# Interface edits in a minibinder against Thiamine S protein

## The starting design

The starting design is a helical minibinder of 91 residues, modelled against Thiamine S protein from Bacteroidota.

Target sequence: MATVIIPTPLRKFTDQQASVKLDAETVQAAIDRLIELYPVLAQHLLDKEGQVRAFVRIFLEDEDILALDGPNTALKSDSTLSIIPAIAGGIDL

Starting binder sequence: SEEEERAELKRLRRAVLRALLKSGSRPEFFRRMRAVLKKIRSPRIKEAVESMLDLDDDDPALIFLELFLDAAGPYFKGDPEYEEVLRRVRQ

Computed backbone of the complex, before any changes:
Amino acid sequence: MATVIIPTPLRKFTDQQASVKLDAETVQAAIDRLIELYPVLAQHLLDKEGQVRAFVRIFLEDEDILALDGPNTALKSDSTLSIIPAIAGGIDL
Amino acid sequence: SEEEERAELKRLRRAVLRALLKSGSRPEFFRRMRAVLKKIRSPRIKEAVESMLDLDDDDPALIFLELFLDAAGPYFKGDPEYEEVLRRVRQ
Repeated sequence: MATVIIPTPLRKFTDQQASVKLDAETVQAAIDRLIELYPVLAQHLLDKEGQVRAFVRIFLEDEDILALDGPNTALKSDSTLSIIPAIAGGIDL
Repeated sequence: SEEEERAELKRLRRAVLRALLKSGSRPEFFRRMRAVLKKIRSPRIKEAVESMLDLDDDDPALIFLELFLDAAGPYFKGDPEYEEVLRRVRQ
């Protein structure tokens, strides 16, 4: 199962969980599953077309998925996804 | 370059705080941010700001603000403008 790290302001929509474990093969499937579990997240993470908003960046480990295969990026059982606002600053760990 | 983008992000973080302090409403904030958008050179940063300005409901706009303030906190330890914005949001 992949782990999705939830930023603090969104934790009120995930039952106060700092992370959510999901069974998904790709990043898009993980996002879809996350929304299925916590539907209120859709209005915050997705635009009207159902795409992840450009100011929401998704990282697999320490790599922005835009540098990988985007939504089709494959996940492993120990993969960690992070949801990060784009304009707040760098993502240097 | 990455250095130029990081410098632009640093300026943008301050510009966002000041726009929040000067604005009494979401439409006024968005108007100020549209002026900031015209000065942005990085395509990645420009796209992100455009995405923010496309928010059409108060709840997503408030959550975006909270996401920004949460992620920006390390850059503004002890900063009086940042602390004032935090006080206003928490009301």

All structures here are predicted, and every binding outcome is computed from them rather than measured.

Binder helix 4 lies across target P7, P9, L10, F13, H44 and P85, with binder E66 forming a salt bridge to target K12. Helix 3 and the following loop cover target R53, A54 and F55, while helix 1 meets I87 and A88 in the target's C-terminal tail. Each variant is built on the best design so far, called the template.

## Helix 4 and the flanking contacts

The first variant combines S51I, P60D and L67W. Binder S51 hydrogen-bonds to the backbone of target A54, P60 grazes target Q43 and H44, and L67 nestles among target P7, P9, L10 and P85. Engineered into the template, these edits loosen predicted binding. No reliable complex emerges. Tryptophan may be too bulky for the leucine site, and isoleucine lacks serine's hydroxyl.

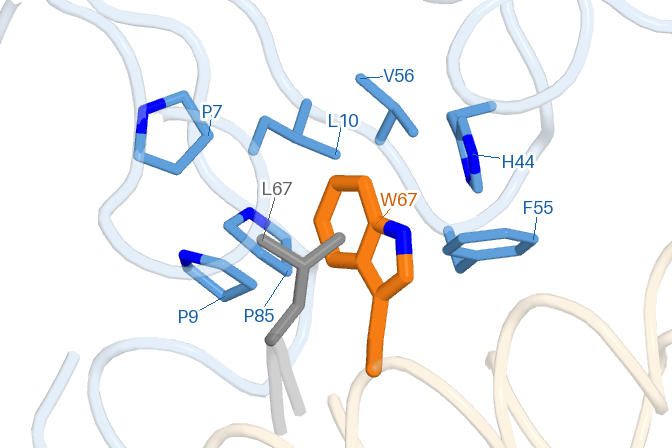
L67W beside target P7, P9, L10 and P85, with the old side chain gray, the new one orange and target residues blue. Each close-up shows one of several predicted models, with close polar atoms joined by dashes; the discussion ignores those that don't recur across predictions.

L12G and D70K alter binder residues that rest on target I87 and P9, respectively. With both applied, binding is expected to be greatly reduced. The binder's placement becomes uncertain. Glycine removes a nonpolar side chain and may destabilize helix 1, while lysine could be repelled by target K12.

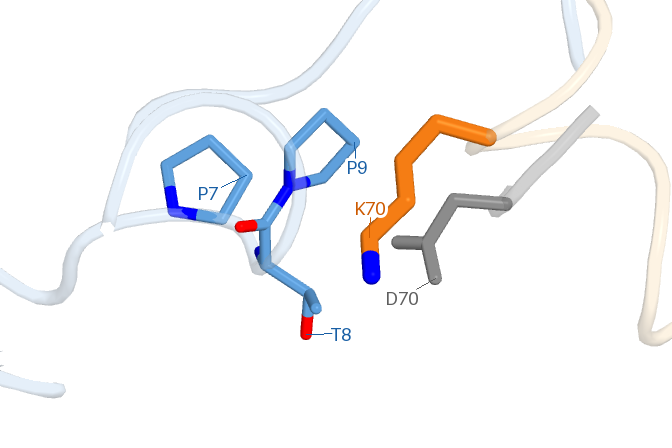
D70K, laid onto the template's pose, near target P7, T8 and P9.

A48M and S51L enlarge two helix 3 residues that contact target F55. In this variant, modelled recognition of the target is far poorer than in the template. There is no convincing docked arrangement, perhaps because the longer side chains crowd the aromatic ring and the serine hydrogen bond is forfeited.

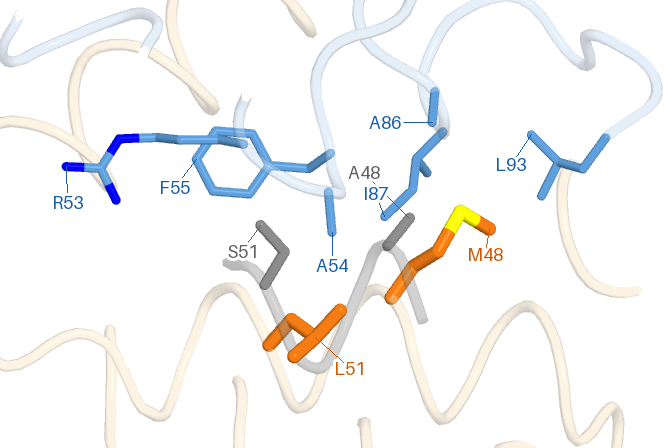
A48M and S51L with target R53, A54, F55 and I87.

L12R puts a charge where the binder meets target I87, and I63V shortens a side chain lying against target F13 and H44. Together they weaken predicted binding. The model does not settle on a pose. Arginine plausibly suits the nonpolar partner poorly, although the valine may also contribute.

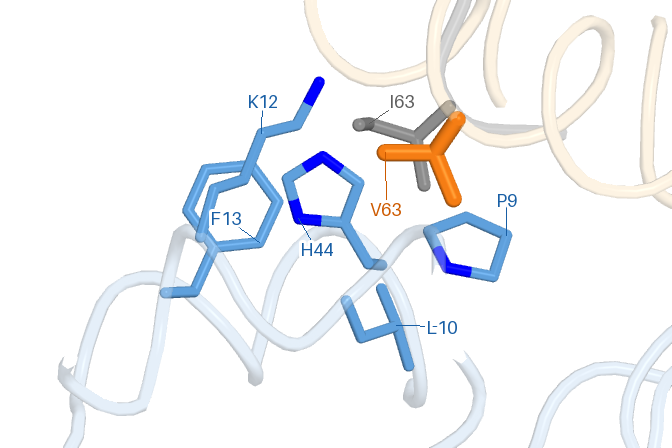
I63V near target P9, F13 and H44.

I63T alone replaces the same isoleucine, against target F13 and H44, with a small polar residue. With this edit, computed binding is enhanced, and the variant becomes the template. T63 still contacts target H44 and now hydrogen-bonds to it. That bond probably outweighs the loss of its contact with target F13, and of the one between binder Y75 and target G89.

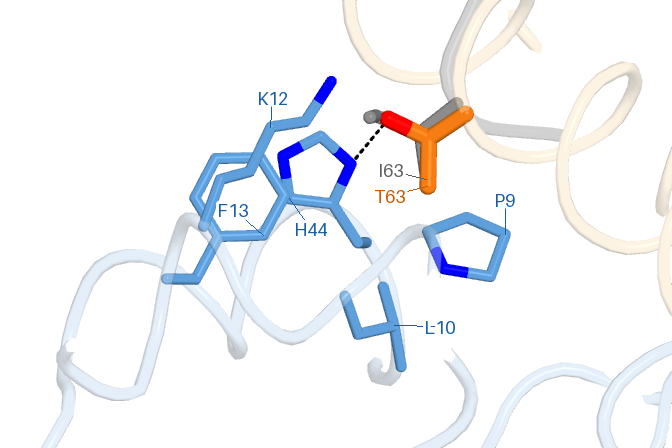
I63T near target K12, F13 and H44.

## The target's F55 loop and C-terminal tail

R13F and S51I replace binder side chains that hydrogen-bond to the target backbone at A88 and A54, respectively. Predicted recognition is much poorer than in the template. No dependable pose is found. Neither new side chain can donate a hydrogen bond, which may leave the target backbone without partners.

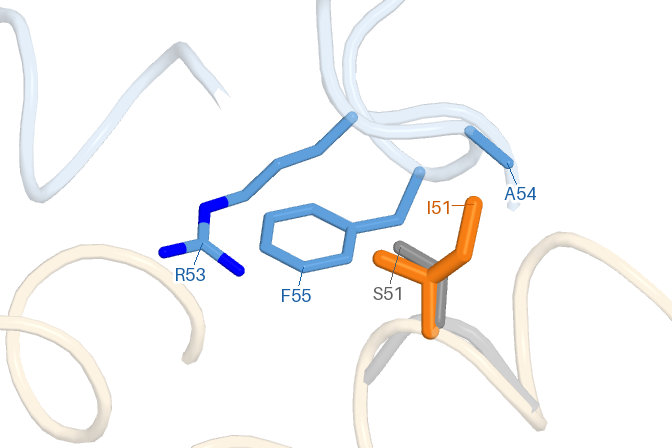
S51I, superposed on the template's pose, with target R53, A54 and F55.

L12P, R13K and L55K change the binder's contacts with target I87, with A88, and with R53 and F55, respectively. Built into the template, they sharply loosen modelled binding. The complex cannot be placed with confidence. Proline probably disrupts helix 1, and lysine at binder position 55 would bring a like charge toward target R53.

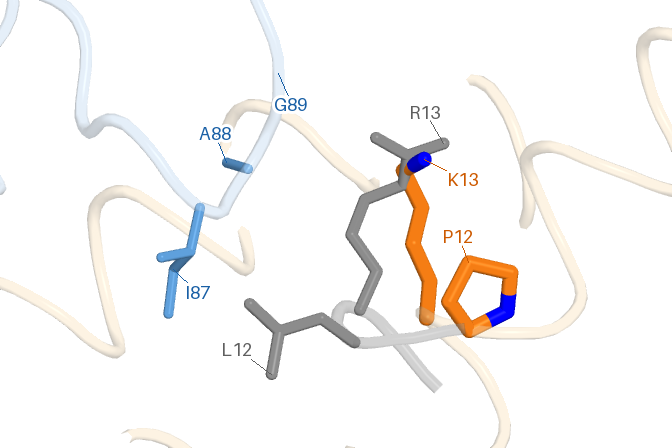
R13K and L12P, laid onto the template's pose, beside target I87, A88 and G89.

A48I enlarges the alanine on target F55, and P60L replaces the proline that skims target Q43 and H44. With these applied, binding is predicted to be enhanced, and both are carried forward. I48 reaches target F55, A86 and I87, while L60 settles against target Q43 and H44. The backbone hydrogen bonds from binder R13 and S51 move to target I87 and F55. Fuller packing at either edited site could explain the gain.

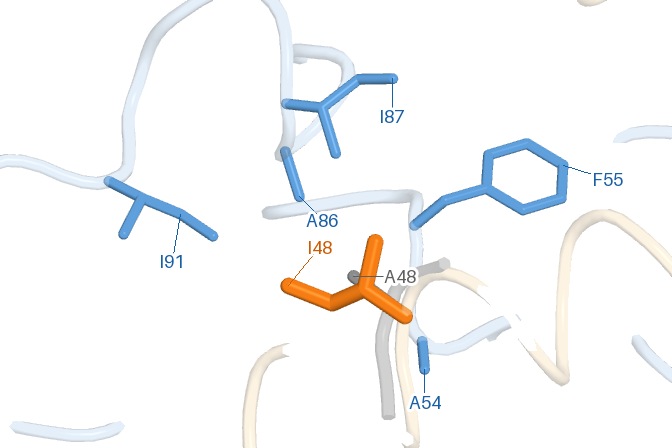
A48I among target F55, A86, I87 and I91.

V16I and Y75Q alter a binder valine that brushes target I87 and a tyrosine that now lies on target A88. Computed recognition falls far below the template's. Neither new residue holds a steady contact, and the binder shifts: L9, L12 and R13 lose interactions with target I87, while L60 meets target P9 and L10. One or both original residues may help position the binder along the tail.

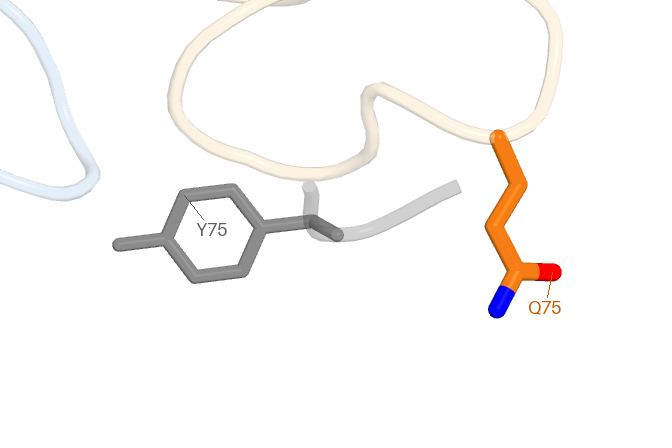
Y75Q, with the template laid onto the new pose and no target residue close enough to be drawn.

## The interface rim and nonpolar centre

L20A, I45L and L62R change binder residues with no consistent target contact. Introduced together, they tighten predicted binding, giving a new template. L45 lightly touches target I91, A20 and R62 remain without stable partners, and binder R13 loses its packing against target I87. These contacts do not explain the improvement.

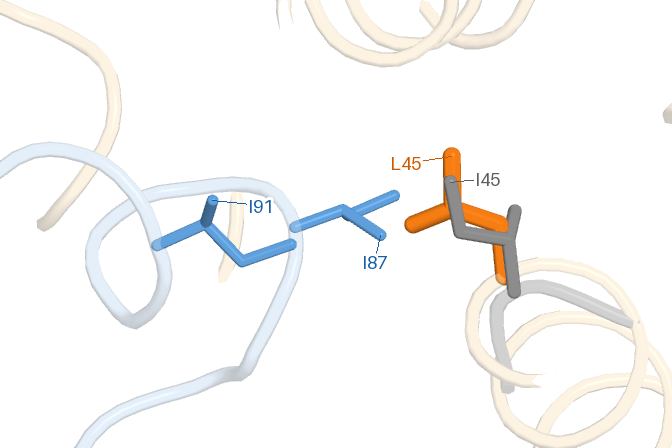
I45L near target I87 and I91.

L9I changes a binder leucine touching target I87 and I91, and L60D changes the one against target Q43 and H44. With the pair applied, expected binding is reduced. I9 retains only target I87, and binder M52 loses contact with that residue. D60 keeps its neighbours and hydrogen-bonds to target Q43, but this may not repay the lost tail packing or the cost of partly burying a charge.

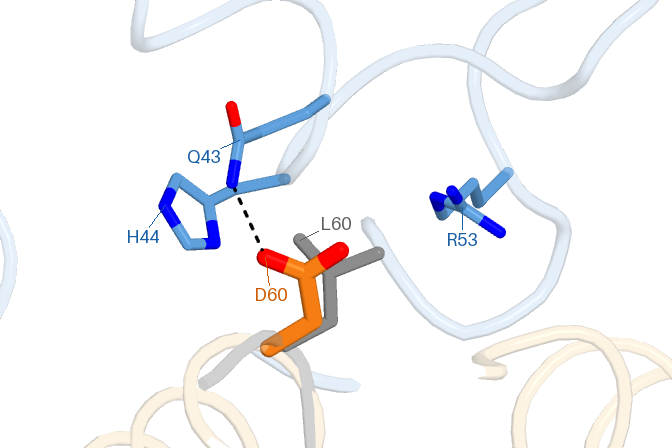
L60D with target Q43, H44 and R53.

L67K and F68D put charges in place of the binder leucine on target P7, P9, L10 and P85 and the phenylalanine on target I87 and A88. Modelled recognition is far poorer than in the template. No credible complex forms, most likely because these nonpolar surfaces cannot compensate charged groups for the water they shed.

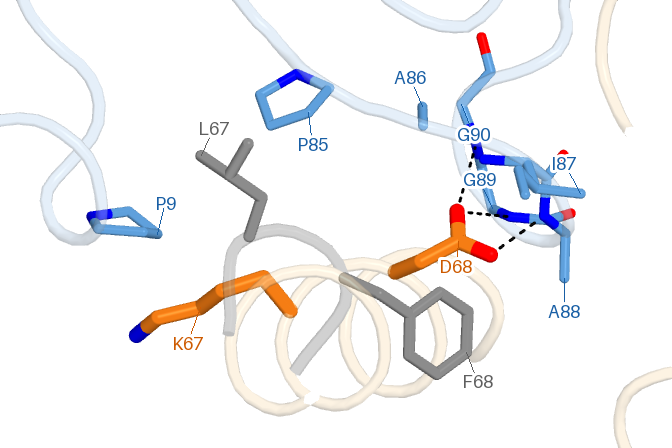
F68D and L67K facing target P9, P85, I87 and A88.

L45I, I48V and L55A keep their sites nonpolar. In the template, L45 grazes target I91, I48 contacts target F55, A86 and I87, and L55 covers target R53 and F55. The edits greatly loosen predicted binding. I45 remains marginal, V48 trades target I87 for I91, and A55 leaves target F55 and scarcely reaches R53. Binder L60 also loses target Q43. The shorter side chains probably underfill the space around target F55.

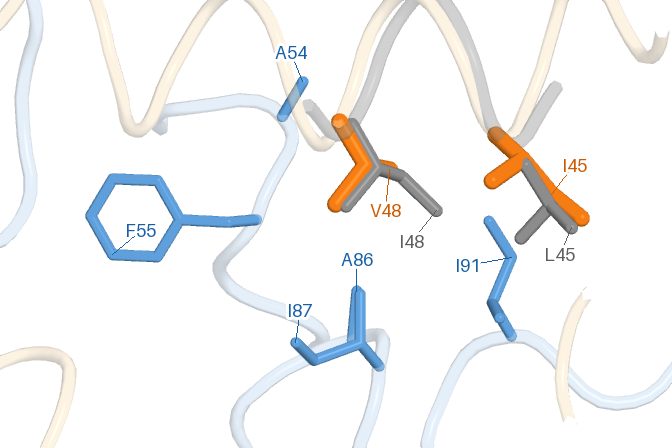
I48V and L45I with target F55, A86, I87 and I91.

## Polar contacts and the tail-facing surface

K46R exchanges basic residues at a helix 3 position that does not steadily engage the target. With it applied, computed binding is roughly maintained, and the template keeps its lysine. Arginine likewise finds no lasting partner, which probably accounts for the similar result.

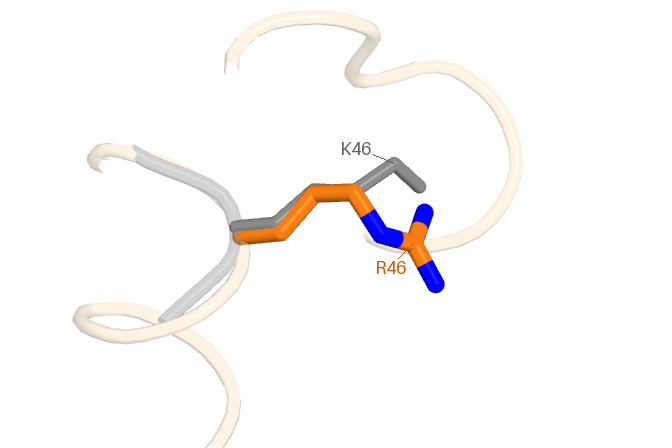
K46R, with no target residue near enough to be drawn.

R13F and D54L remove the binder's hydrogen bond to the backbone of target I87 and its salt bridge to target R53. Predicted recognition is much poorer than the template's. Binder F13 lies on target I87, but L54 has no stable contact. Binder L12 loses target I87, and both the S51 hydrogen bond and M52 packing to target F55 disappear. Binder R62 approaches the like charge of target K12. These changes apparently outweigh new packing of binder L45 on target I87 and a regained hydrogen bond from binder T63 to target H44.

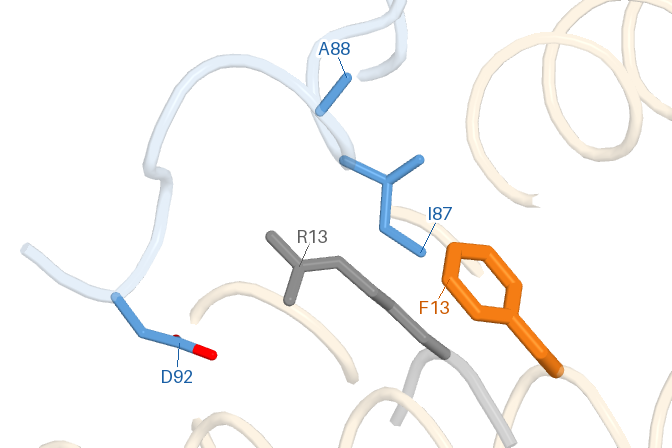
R13F beside target I87, A88 and D92.

L9A trims the binder leucine on target I87 and I91, while L60Q places a neutral amide against target Q43 and H44. Engineered into the template, the pair tightens modelled binding and is retained. A9 keeps target I91, and Q60 contacts target Q43 and hydrogen-bonds to target R53. Binder R13 gains packing on target A88, L45 on target I91, and D54 adds a salt bridge to target K48. The smaller alanine may let the tail settle, and glutamine may supply polar bonding without aspartate's charge.

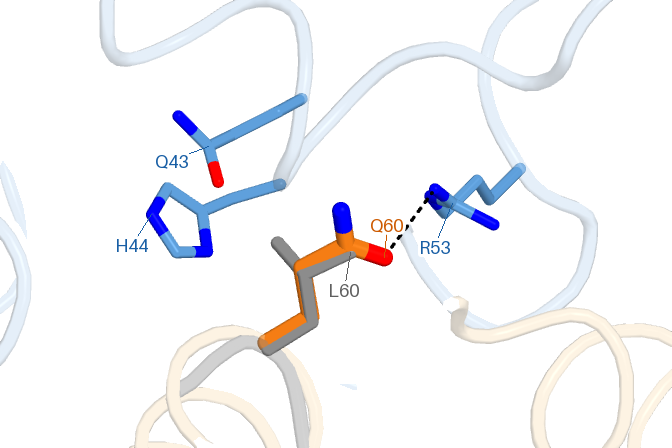
L60Q with target Q43, H44 and R53.

R13L and S51L replace the binder residues that hydrogen-bond to the target backbone at I87 and F55. With both applied, binding is expected to be greatly reduced. No trustworthy pose remains, consistent with a need for one or both hydrogen bonds.

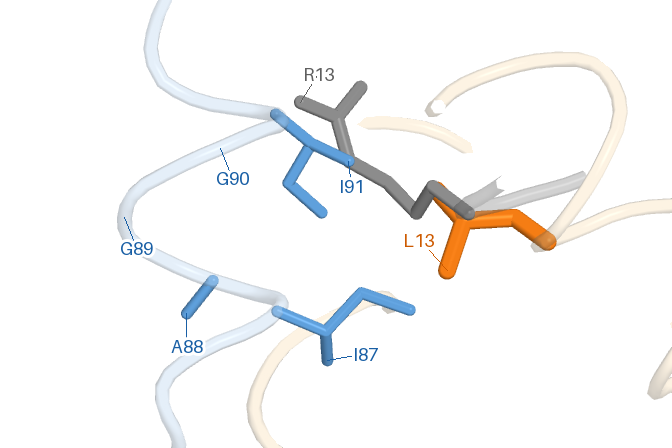
R13L near target I87, A88 and I91.

## The whole interface

The best design carries L9A, L20A, I45L, A48I, P60Q, L62R and I63T relative to the start. Its predicted binding is far better, and its interface is modelled with confidence.

Final binder sequence: SEEEERAEAKRLRRAVLRAALKSGSRPEFFRRMRAVLKKIRSPRLKEIVESMLDLDDDDQARTFLELFLDAAGPYFKGDPEYEEVLRRVRQ

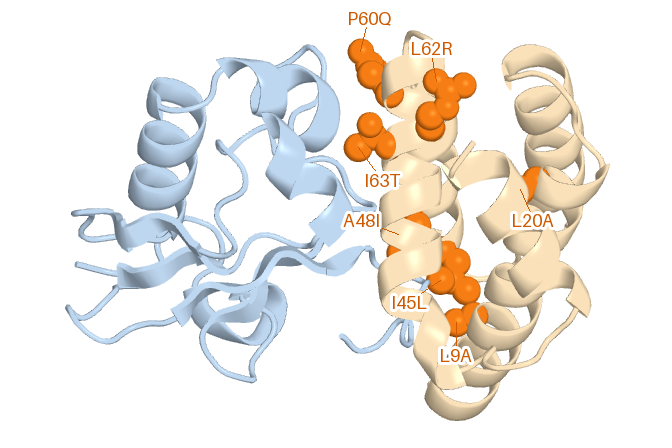
The final complex, with the target pale blue, the binder pale orange and side chains that differ from the start as orange spheres.

The predictions favor a well-filled nonpolar centre. Binder L67 sits on target P7, P9, L10 and P85; binder I48, M52, L55 and F64 surround target F55; and binder L12 and F68 hold target I87. Around this centre they favor hydrogen-bond donors to the target backbone at binder R13 and S51, and acidic D54 and E66 facing the target's basic residues. Threonine suits binder position 63 beside target H44, and a small residue at 9 works together with glutamine at 60.

The predictions disfavor hydrophobic replacements at binder 13 and 51, charges at 12, 55, 67 and 68, glycine or proline at 12, shortening of both 48 and 55, and the V16I and Y75Q pair. Only I63T and K46R are tested alone, so the other preferences are inferred from combined edits and modelled contacts.